Designing a minibinder against a bacterial acylphosphatase

Target acylphosphatase: MNVDAFEVRVRGRVHGVCFRASTRRAAPELGLVGWVRDEADGSVAMHVHGPPGALEQFQAWTHRGPPGARVDTVEVASVAVESRLETFEVRR

Starting minibinder: RRRRSYDELSPEERARARAELERLLAELRRELEEVRRTRPPSPELREILDFYGYIAEDLAQEDEAIVDDARFALRMIRAVRAQ

Predicted complex (target, then binder):
Amino acid sequence: MNVDAFEVRVRGRVHGVCFRASTRRAAPELGLVGWVRDEADGSVAMHVHGPPGALEQFQAWTHRGPPGARVDTVEVASVAVESRLETFEVRR
Amino acid sequence: RRRRSYDELSPEERARARAELERLLAELRRELEEVRRTRPPSPELREILDFYGYIAEDLAQEDEAIVDDARFALRMIRAVRAQ
Repeated sequence: MNVDAFEVRVRGRVHGVCFRASTRRAAPELGLVGWVRDEADGSVAMHVHGPPGALEQFQAWTHRGPPGARVDTVEVASVAVESRLETFEVRR
Repeated sequence: RRRRSYDELSPEERARARAELERLLAELRRELEEVRRTRPPSPELREILDFYGYIAEDLAQEDEAIVDDARFALRMIRAVRAQ
């Protein structure tokens, strides 16, 4: 199975709206592993890896976010696969 | 401007944040049950209830105080109930 990895950064009203917890739910439902973190600049950063089709669906989800979020921008960059990740976690 | 993390709080501040979180989550669970009991089911309502039910359980297991998320979740469910 081919796997890719992306870092996704979202901006908008994305802090204090359960974005991290919602990502921890959404990514595993798509079979993705990685992590999510609130950033000091007000953005939310996500690292996800898995099959390209699941990553595409995840990216689409980040444009909506959880109920109540307002996502103004989504930035996506390809990154190196972290082969030791086996779960999806909230990071600090 | 960076907010202080939970680990940077004093023991007293952590205790206050945890108590507030627990109170908010108890309220959230009550509101979720009330909505489930009193509103007509729909696919949209089911997704909302499933999501915030997950949030209530997820936030309860965090060591870090996430009071803002819990307040937001409660506000959202109360808005659903008021419809």

All structures and binding outcomes described here are computed predictions, not measurements.

Mutant 1. Asp50→Lys, in the binder's second helix, comes out behind the starting design in the prediction. Asp50 only grazes the target's Arg25. Lysine puts a positive charge beside that arginine, and the binder's Phe51 loses contact with target Pro66. Repulsion is the likely cause, and the starting design remains the current lead.

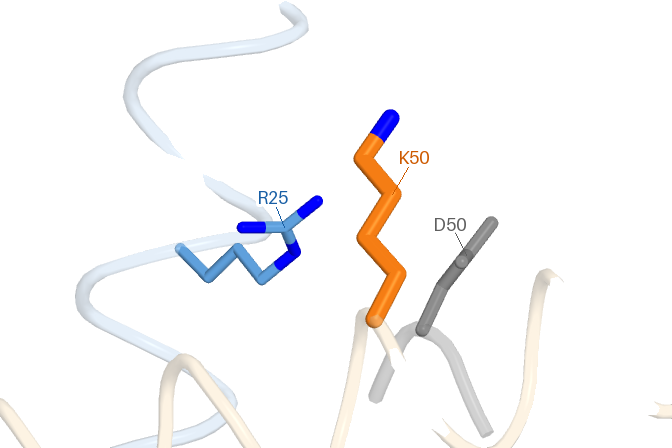
Asp50→Lys beside target Arg25, with the old side chain in gray, the new one in orange and target residues in blue. The close-ups each come from a single predicted structure, whose polar contacts are dashed; some don't hold up in repeat predictions, and the text doesn't count them.

Mutant 2. Ala73→Met/Met76→Ala, in the third helix, falls far behind in the prediction. In the current lead, Ala73 brushes target Cys18 and Met76 brushes target Pro67; the mutant has no reliable binding pose. Methionine may crowd position 73, or alanine may leave a gap at 76, but the pair cannot separate these explanations.

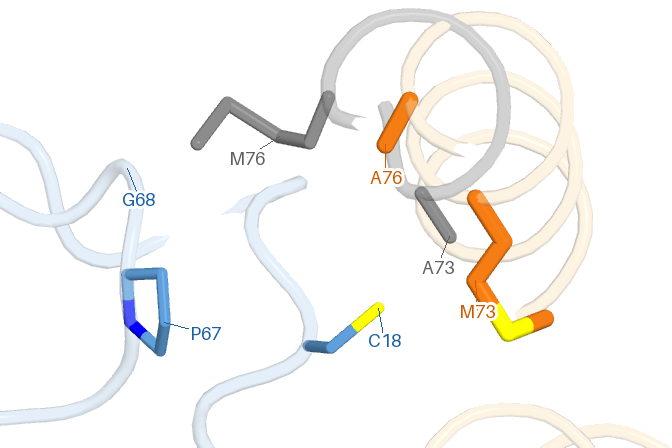
Ala73→Met/Met76→Ala with target Cys18, Pro67 and Gly68.

Mutant 3. With Tyr54→Gln, in the second helix, the prediction puts the design behind. Both side chains rest against target Arg25, but the binder's Phe51 now loses target Ser22 and Pro66, while its Glu62 gains Val90. An aromatic ring offers arginine a broad, flat surface that a flexible glutamine probably cannot match.

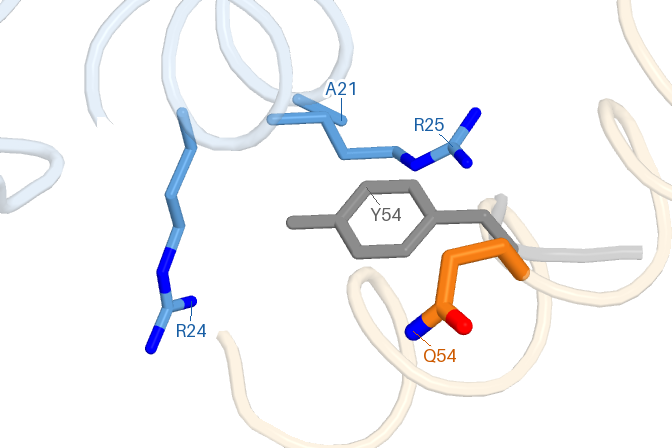
Tyr54→Gln with target Ala21, Arg24 and Arg25.

Mutant 4. Ala73→Gly trails the current lead in the prediction. Removing the methyl group ends a light contact with target Cys18, although the binder's Phe51 now reaches that residue. Glycine also tends to destabilize helices, which may matter as much as the missing contact.

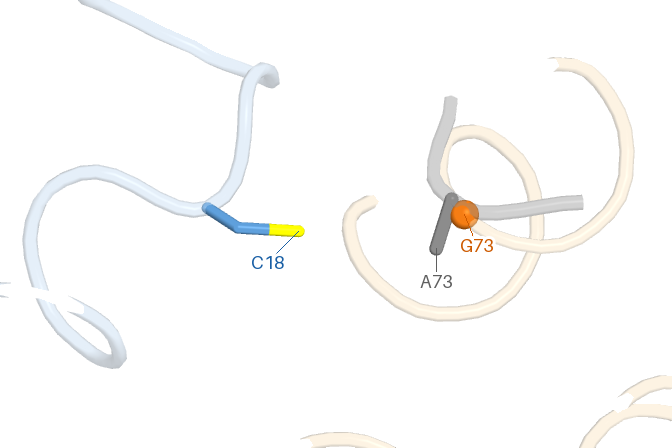
Ala73→Gly beside target Cys18.

Mutant 5. Ile66→Asp, in the loop between the second and third helices, comes out far ahead in the prediction. Isoleucine hardly reaches target Arg20, whereas aspartate forms salt bridges with both Arg20 and Arg92. A carboxylate evidently suits this positive patch much better than a hydrocarbon does. The mutant becomes the current lead.

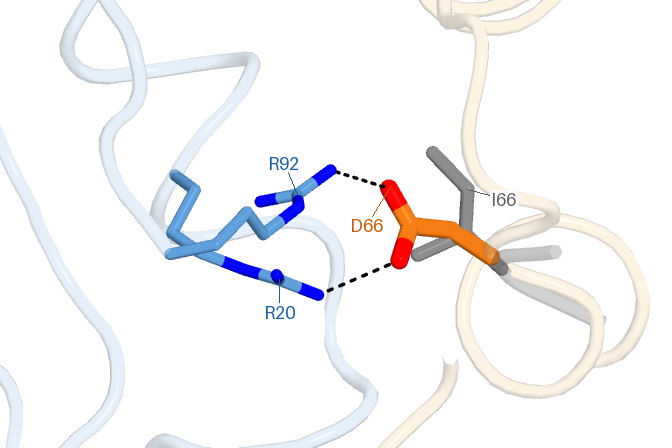
Ile66→Asp with target Arg20 and Arg92.

Mutant 6. The prediction places Asp66→Leu/Ala73→Ser behind. Leucine gives up both salt bridges and merely skims target Arg20, while serine keeps the slight contact with target Cys18. The binder's Asp63 picks up a bridge to target Arg92, but its Tyr54 loses a hydrogen bond to the backbone of target Arg25. The missing charge is the likelier cause, though serine may contribute.

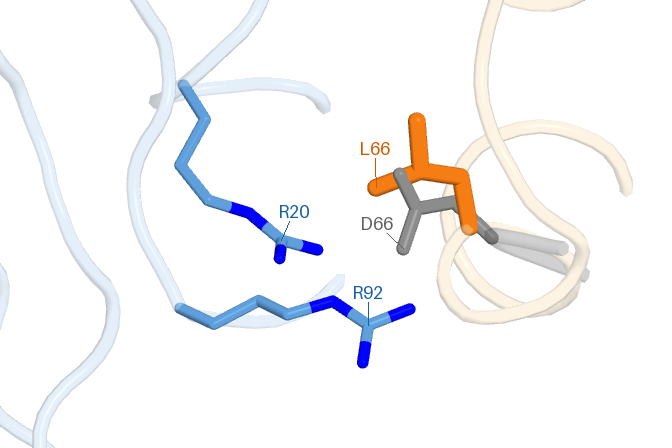
Asp66→Leu with target Arg20 and Arg92.

Mutant 7. Gln61→Arg/Asp66→Ile lands far behind in the prediction. Position 61, in the second helix, goes from having no lasting contact to placing a positive charge near target Arg24. Isoleucine again cannot bridge to target Arg20 and Arg92. Both changes look electrostatically unfavorable, but reversing mutant 5 could explain the result by itself.

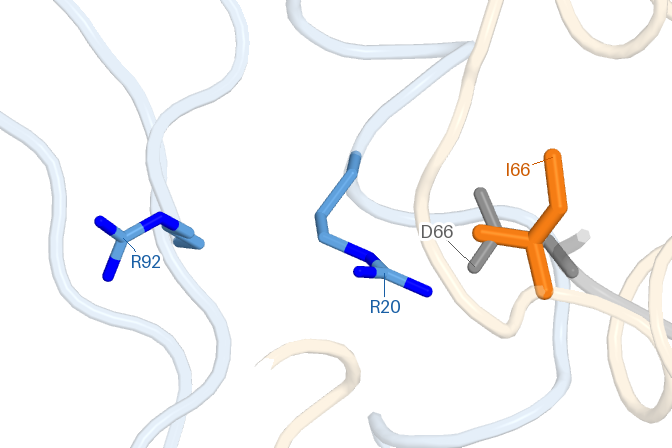
Asp66→Ile with target Arg20 and Arg92.

Mutant 8. For Glu62→Pro/Leu74→Lys, the predicted result is behind the current lead. Glu62, in the same loop as Asp66, forms a salt bridge with target Arg24, whereas proline makes no steady contact. Position 74, in the third helix, stays clear of the target with either side chain. The lost bridge is a plausible cause, although either mutation could also disturb the binder's own fold.

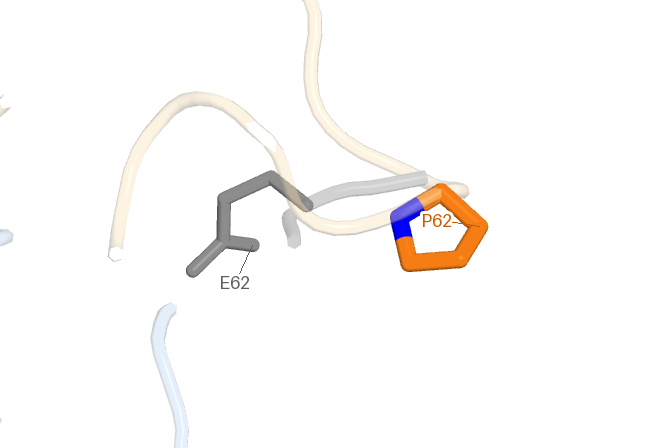
Glu62→Pro, with the old binder overlaid on the new pose and no target residue near enough to draw.

Mutant 9. Ile55→Thr/Glu62→Pro comes out far behind in the prediction. Ile55, in the second helix, sits against target Cys18 and Ala21; the smaller, more polar threonine holds neither. The bridge from position 62 disappears again and the binder shifts, pulling its Tyr54 off target Arg25 and its Asp58 off Ala21. The steeper fall than in mutant 8 suggests that Ile55 is a hydrophobic anchor, though it is not tested alone.

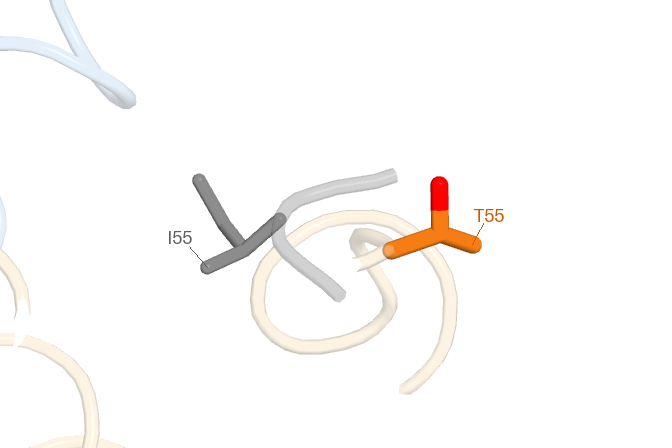
Ile55→Thr, with the old binder overlaid on the new pose and no target residue close enough to show.

Mutant 10. Tyr54→Thr leaves the design far behind in the prediction. Threonine still touches target Arg25 but loses tyrosine's hydrogen bond to its backbone. One helical turn away, the binder's Asp58 loses both its contact with target Ala21 and its salt bridge to Arg24. The long tyrosine side chain seems to help seat this whole stretch of helix.

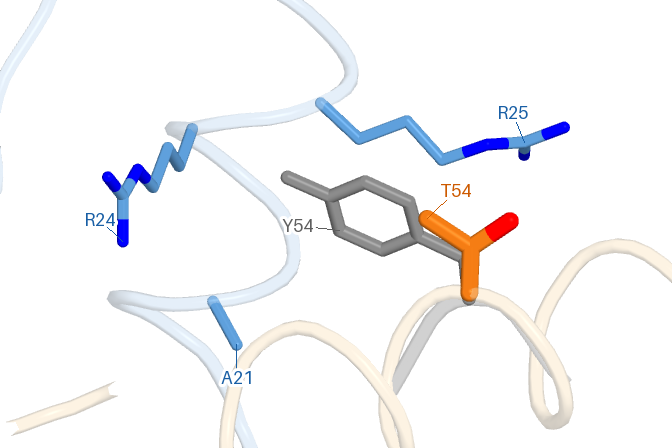
Tyr54→Thr with target Ala21, Arg24 and Arg25.

Mutant 11. In the prediction, Asp69→Trp, in the third helix, finishes far behind. Asp69 nestles against target Gly16 and Cys18, hydrogen-bonds to the backbone of Val17 and Cys18, and forms a salt bridge with Arg20. With tryptophan, no dependable pose emerges. A small carboxylate can accept hydrogen bonds from backbone NH groups while pairing with arginine; a bulky, neutral ring cannot, and probably does not fit.

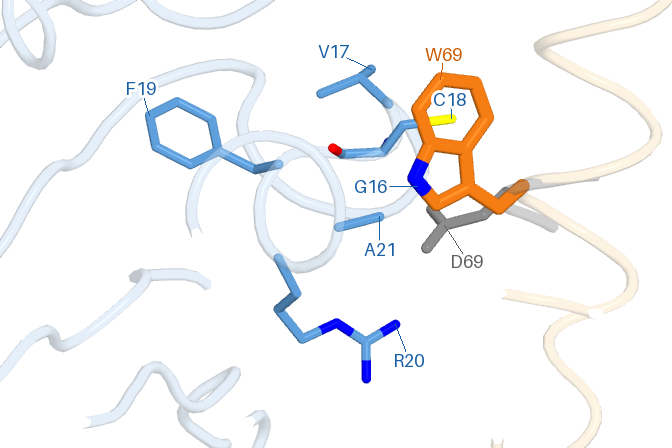
Asp69→Trp, overlaid on the earlier design's pose, with the target stretch from Gly16 to Ala21.

Mutant 12. Tyr54→Glu ends up far behind in the prediction. Glutamate lies against target Arg25 and forms a salt bridge with it, but the backbone hydrogen bond is gone, and the binder's Asp58 leaves target Ala21. Together with glutamine and threonine, this suggests that tyrosine's shape and reach matter more here than complementary charge.

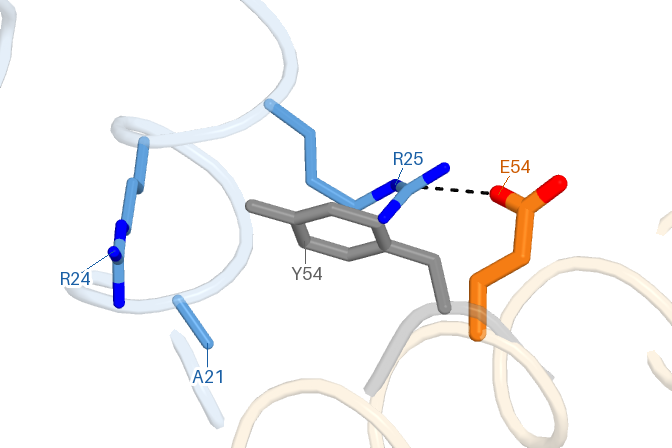
Tyr54→Glu with target Ala21, Arg24 and Arg25.

Mutant 13. Asp50→Asn/Gly53→Glu, both in the second helix, comes out ahead in the prediction. Asparagine grazes target Arg25 as aspartate did, and position 53 has no steady contact before or after. The binder's Phe51, however, now leans on Arg25. Replacing glycine may steady the helix, but the mutated residues' own contacts do not explain the gain, and neither can be credited alone. Both are carried forward in the current lead.

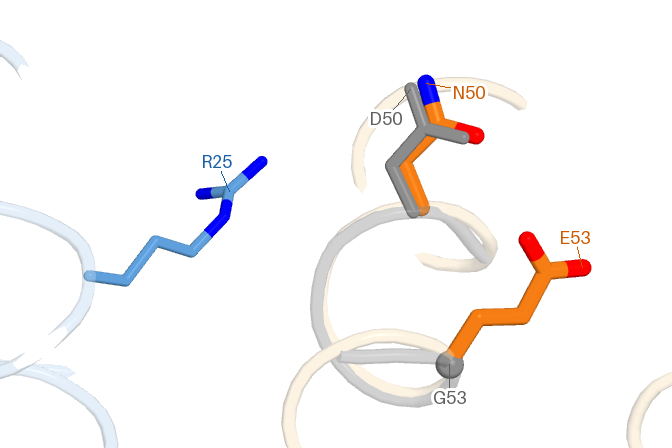
Asp50→Asn/Gly53→Glu near target Arg25.

Mutant 14. The prediction puts Arg39→Lys/Asp66→Ile far behind. Position 39 lies in a loop and has no steady target contact in either form. Isoleucine forfeits the bridges to target Arg20 and Arg92, and the binder's Glu62 and Glu64 each lose a contact with Arg92. In line with mutant 5, Asp66 appears to help hold this acidic loop against the target.

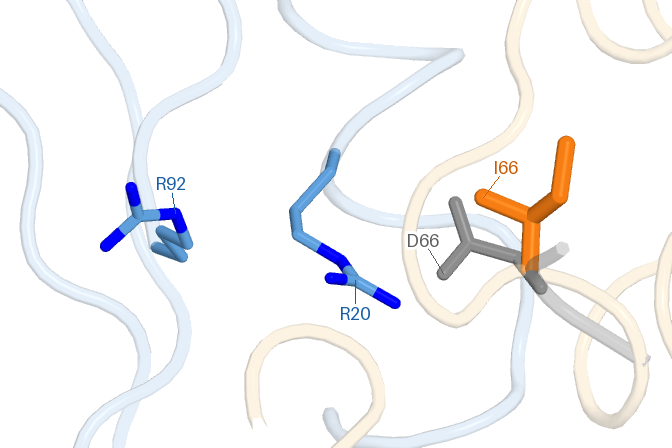
Asp66→Ile with target Arg20 and Arg92.

Mutant 15. Asp68→His/Phe72→Tyr, in the third helix, drops far behind in the prediction. Position 68 only brushes target Gly16 with either side chain. Phe72 covers target Gly16, Val17 and Gly68; tyrosine keeps the first two but loses Gly68, and the binder's Met76 comes away from target Pro67. The added hydroxyl may fit poorly, though histidine, which removes a negative charge, could share the blame.

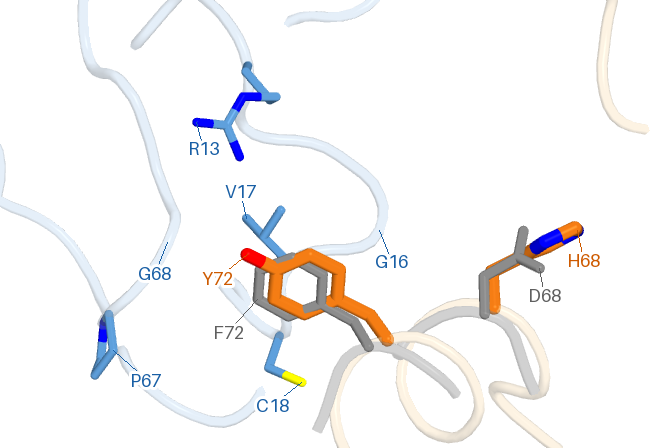
Asp68→His/Phe72→Tyr with target Arg13, Gly16, Val17, Cys18, Pro67 and Gly68.

Mutant 16. Phe72→Val comes out far behind in the prediction. Valine scarcely reaches target Gly16 and Val17 and misses Gly68. The binder's Tyr54 also loses its hydrogen bond to the backbone of target Arg25. Hydrophobicity alone seems insufficient: this glycine-rich surface appears to need the breadth of a phenyl ring.

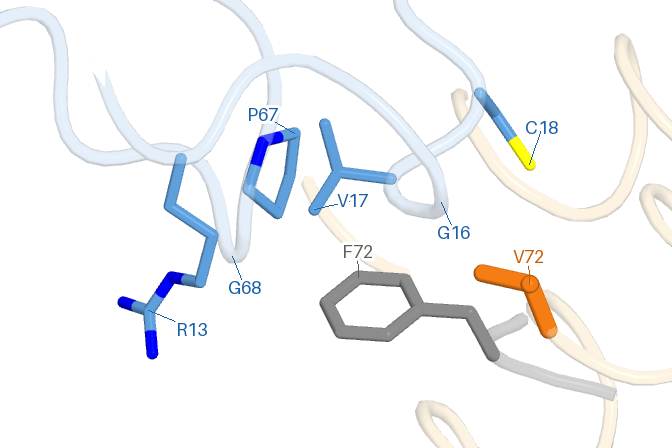
Phe72→Val with target Arg13, Gly16, Val17, Cys18, Pro67 and Gly68.

The best design overall is mutant 13, which carries Asp50→Asn/Gly53→Glu/Ile66→Asp. It comes out far ahead of the starting design in the prediction, and its interface is modelled with confidence.

Final minibinder: RRRRSYDELSPEERARARAELERLLAELRRELEEVRRTRPPSPELREILNFYEYIAEDLAQEDEADVDDARFALRMIRAVRAQ

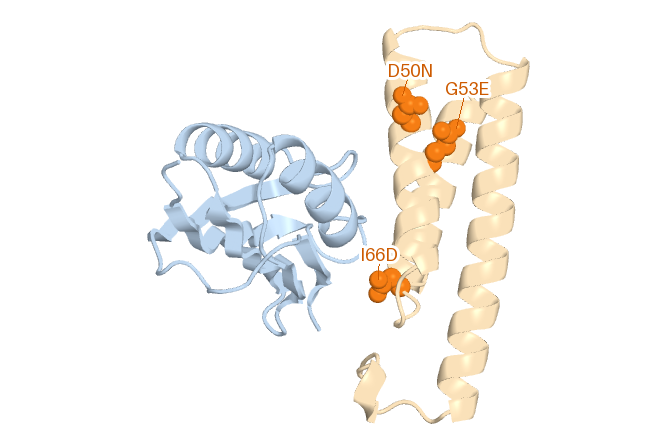
The final complex, with the target in pale blue, the binder in pale orange and side chains that differ from the start as orange spheres.

Against this target, the predictions favor acidic side chains facing its arginines. The binder's Asp66 bridges target Arg20 and Arg92, and its Asp69 joins Arg20 to the backbone of the target's Val17 and Cys18. The binder's Asp58, Glu62 and Glu64 extend this network across target Arg24 and Arg92, although none is mutated alone.

The predictions also favor closely fitted aromatic and hydrophobic side chains: Tyr54 on target Arg25, Phe72 over target Gly16, Val17 and Gly68, and probably Ile55 on target Cys18 and Ala21. The binder's Phe51 and Met76 add contacts around target Pro67, and alanine fares best of the residues tried at 73. They disfavor positive charge near the target's arginines, hydrophobic residues at 66, a bulky ring at 69, and giving up the rings at 54 or 72, even when, as at 54, the exchange brings a new salt bridge.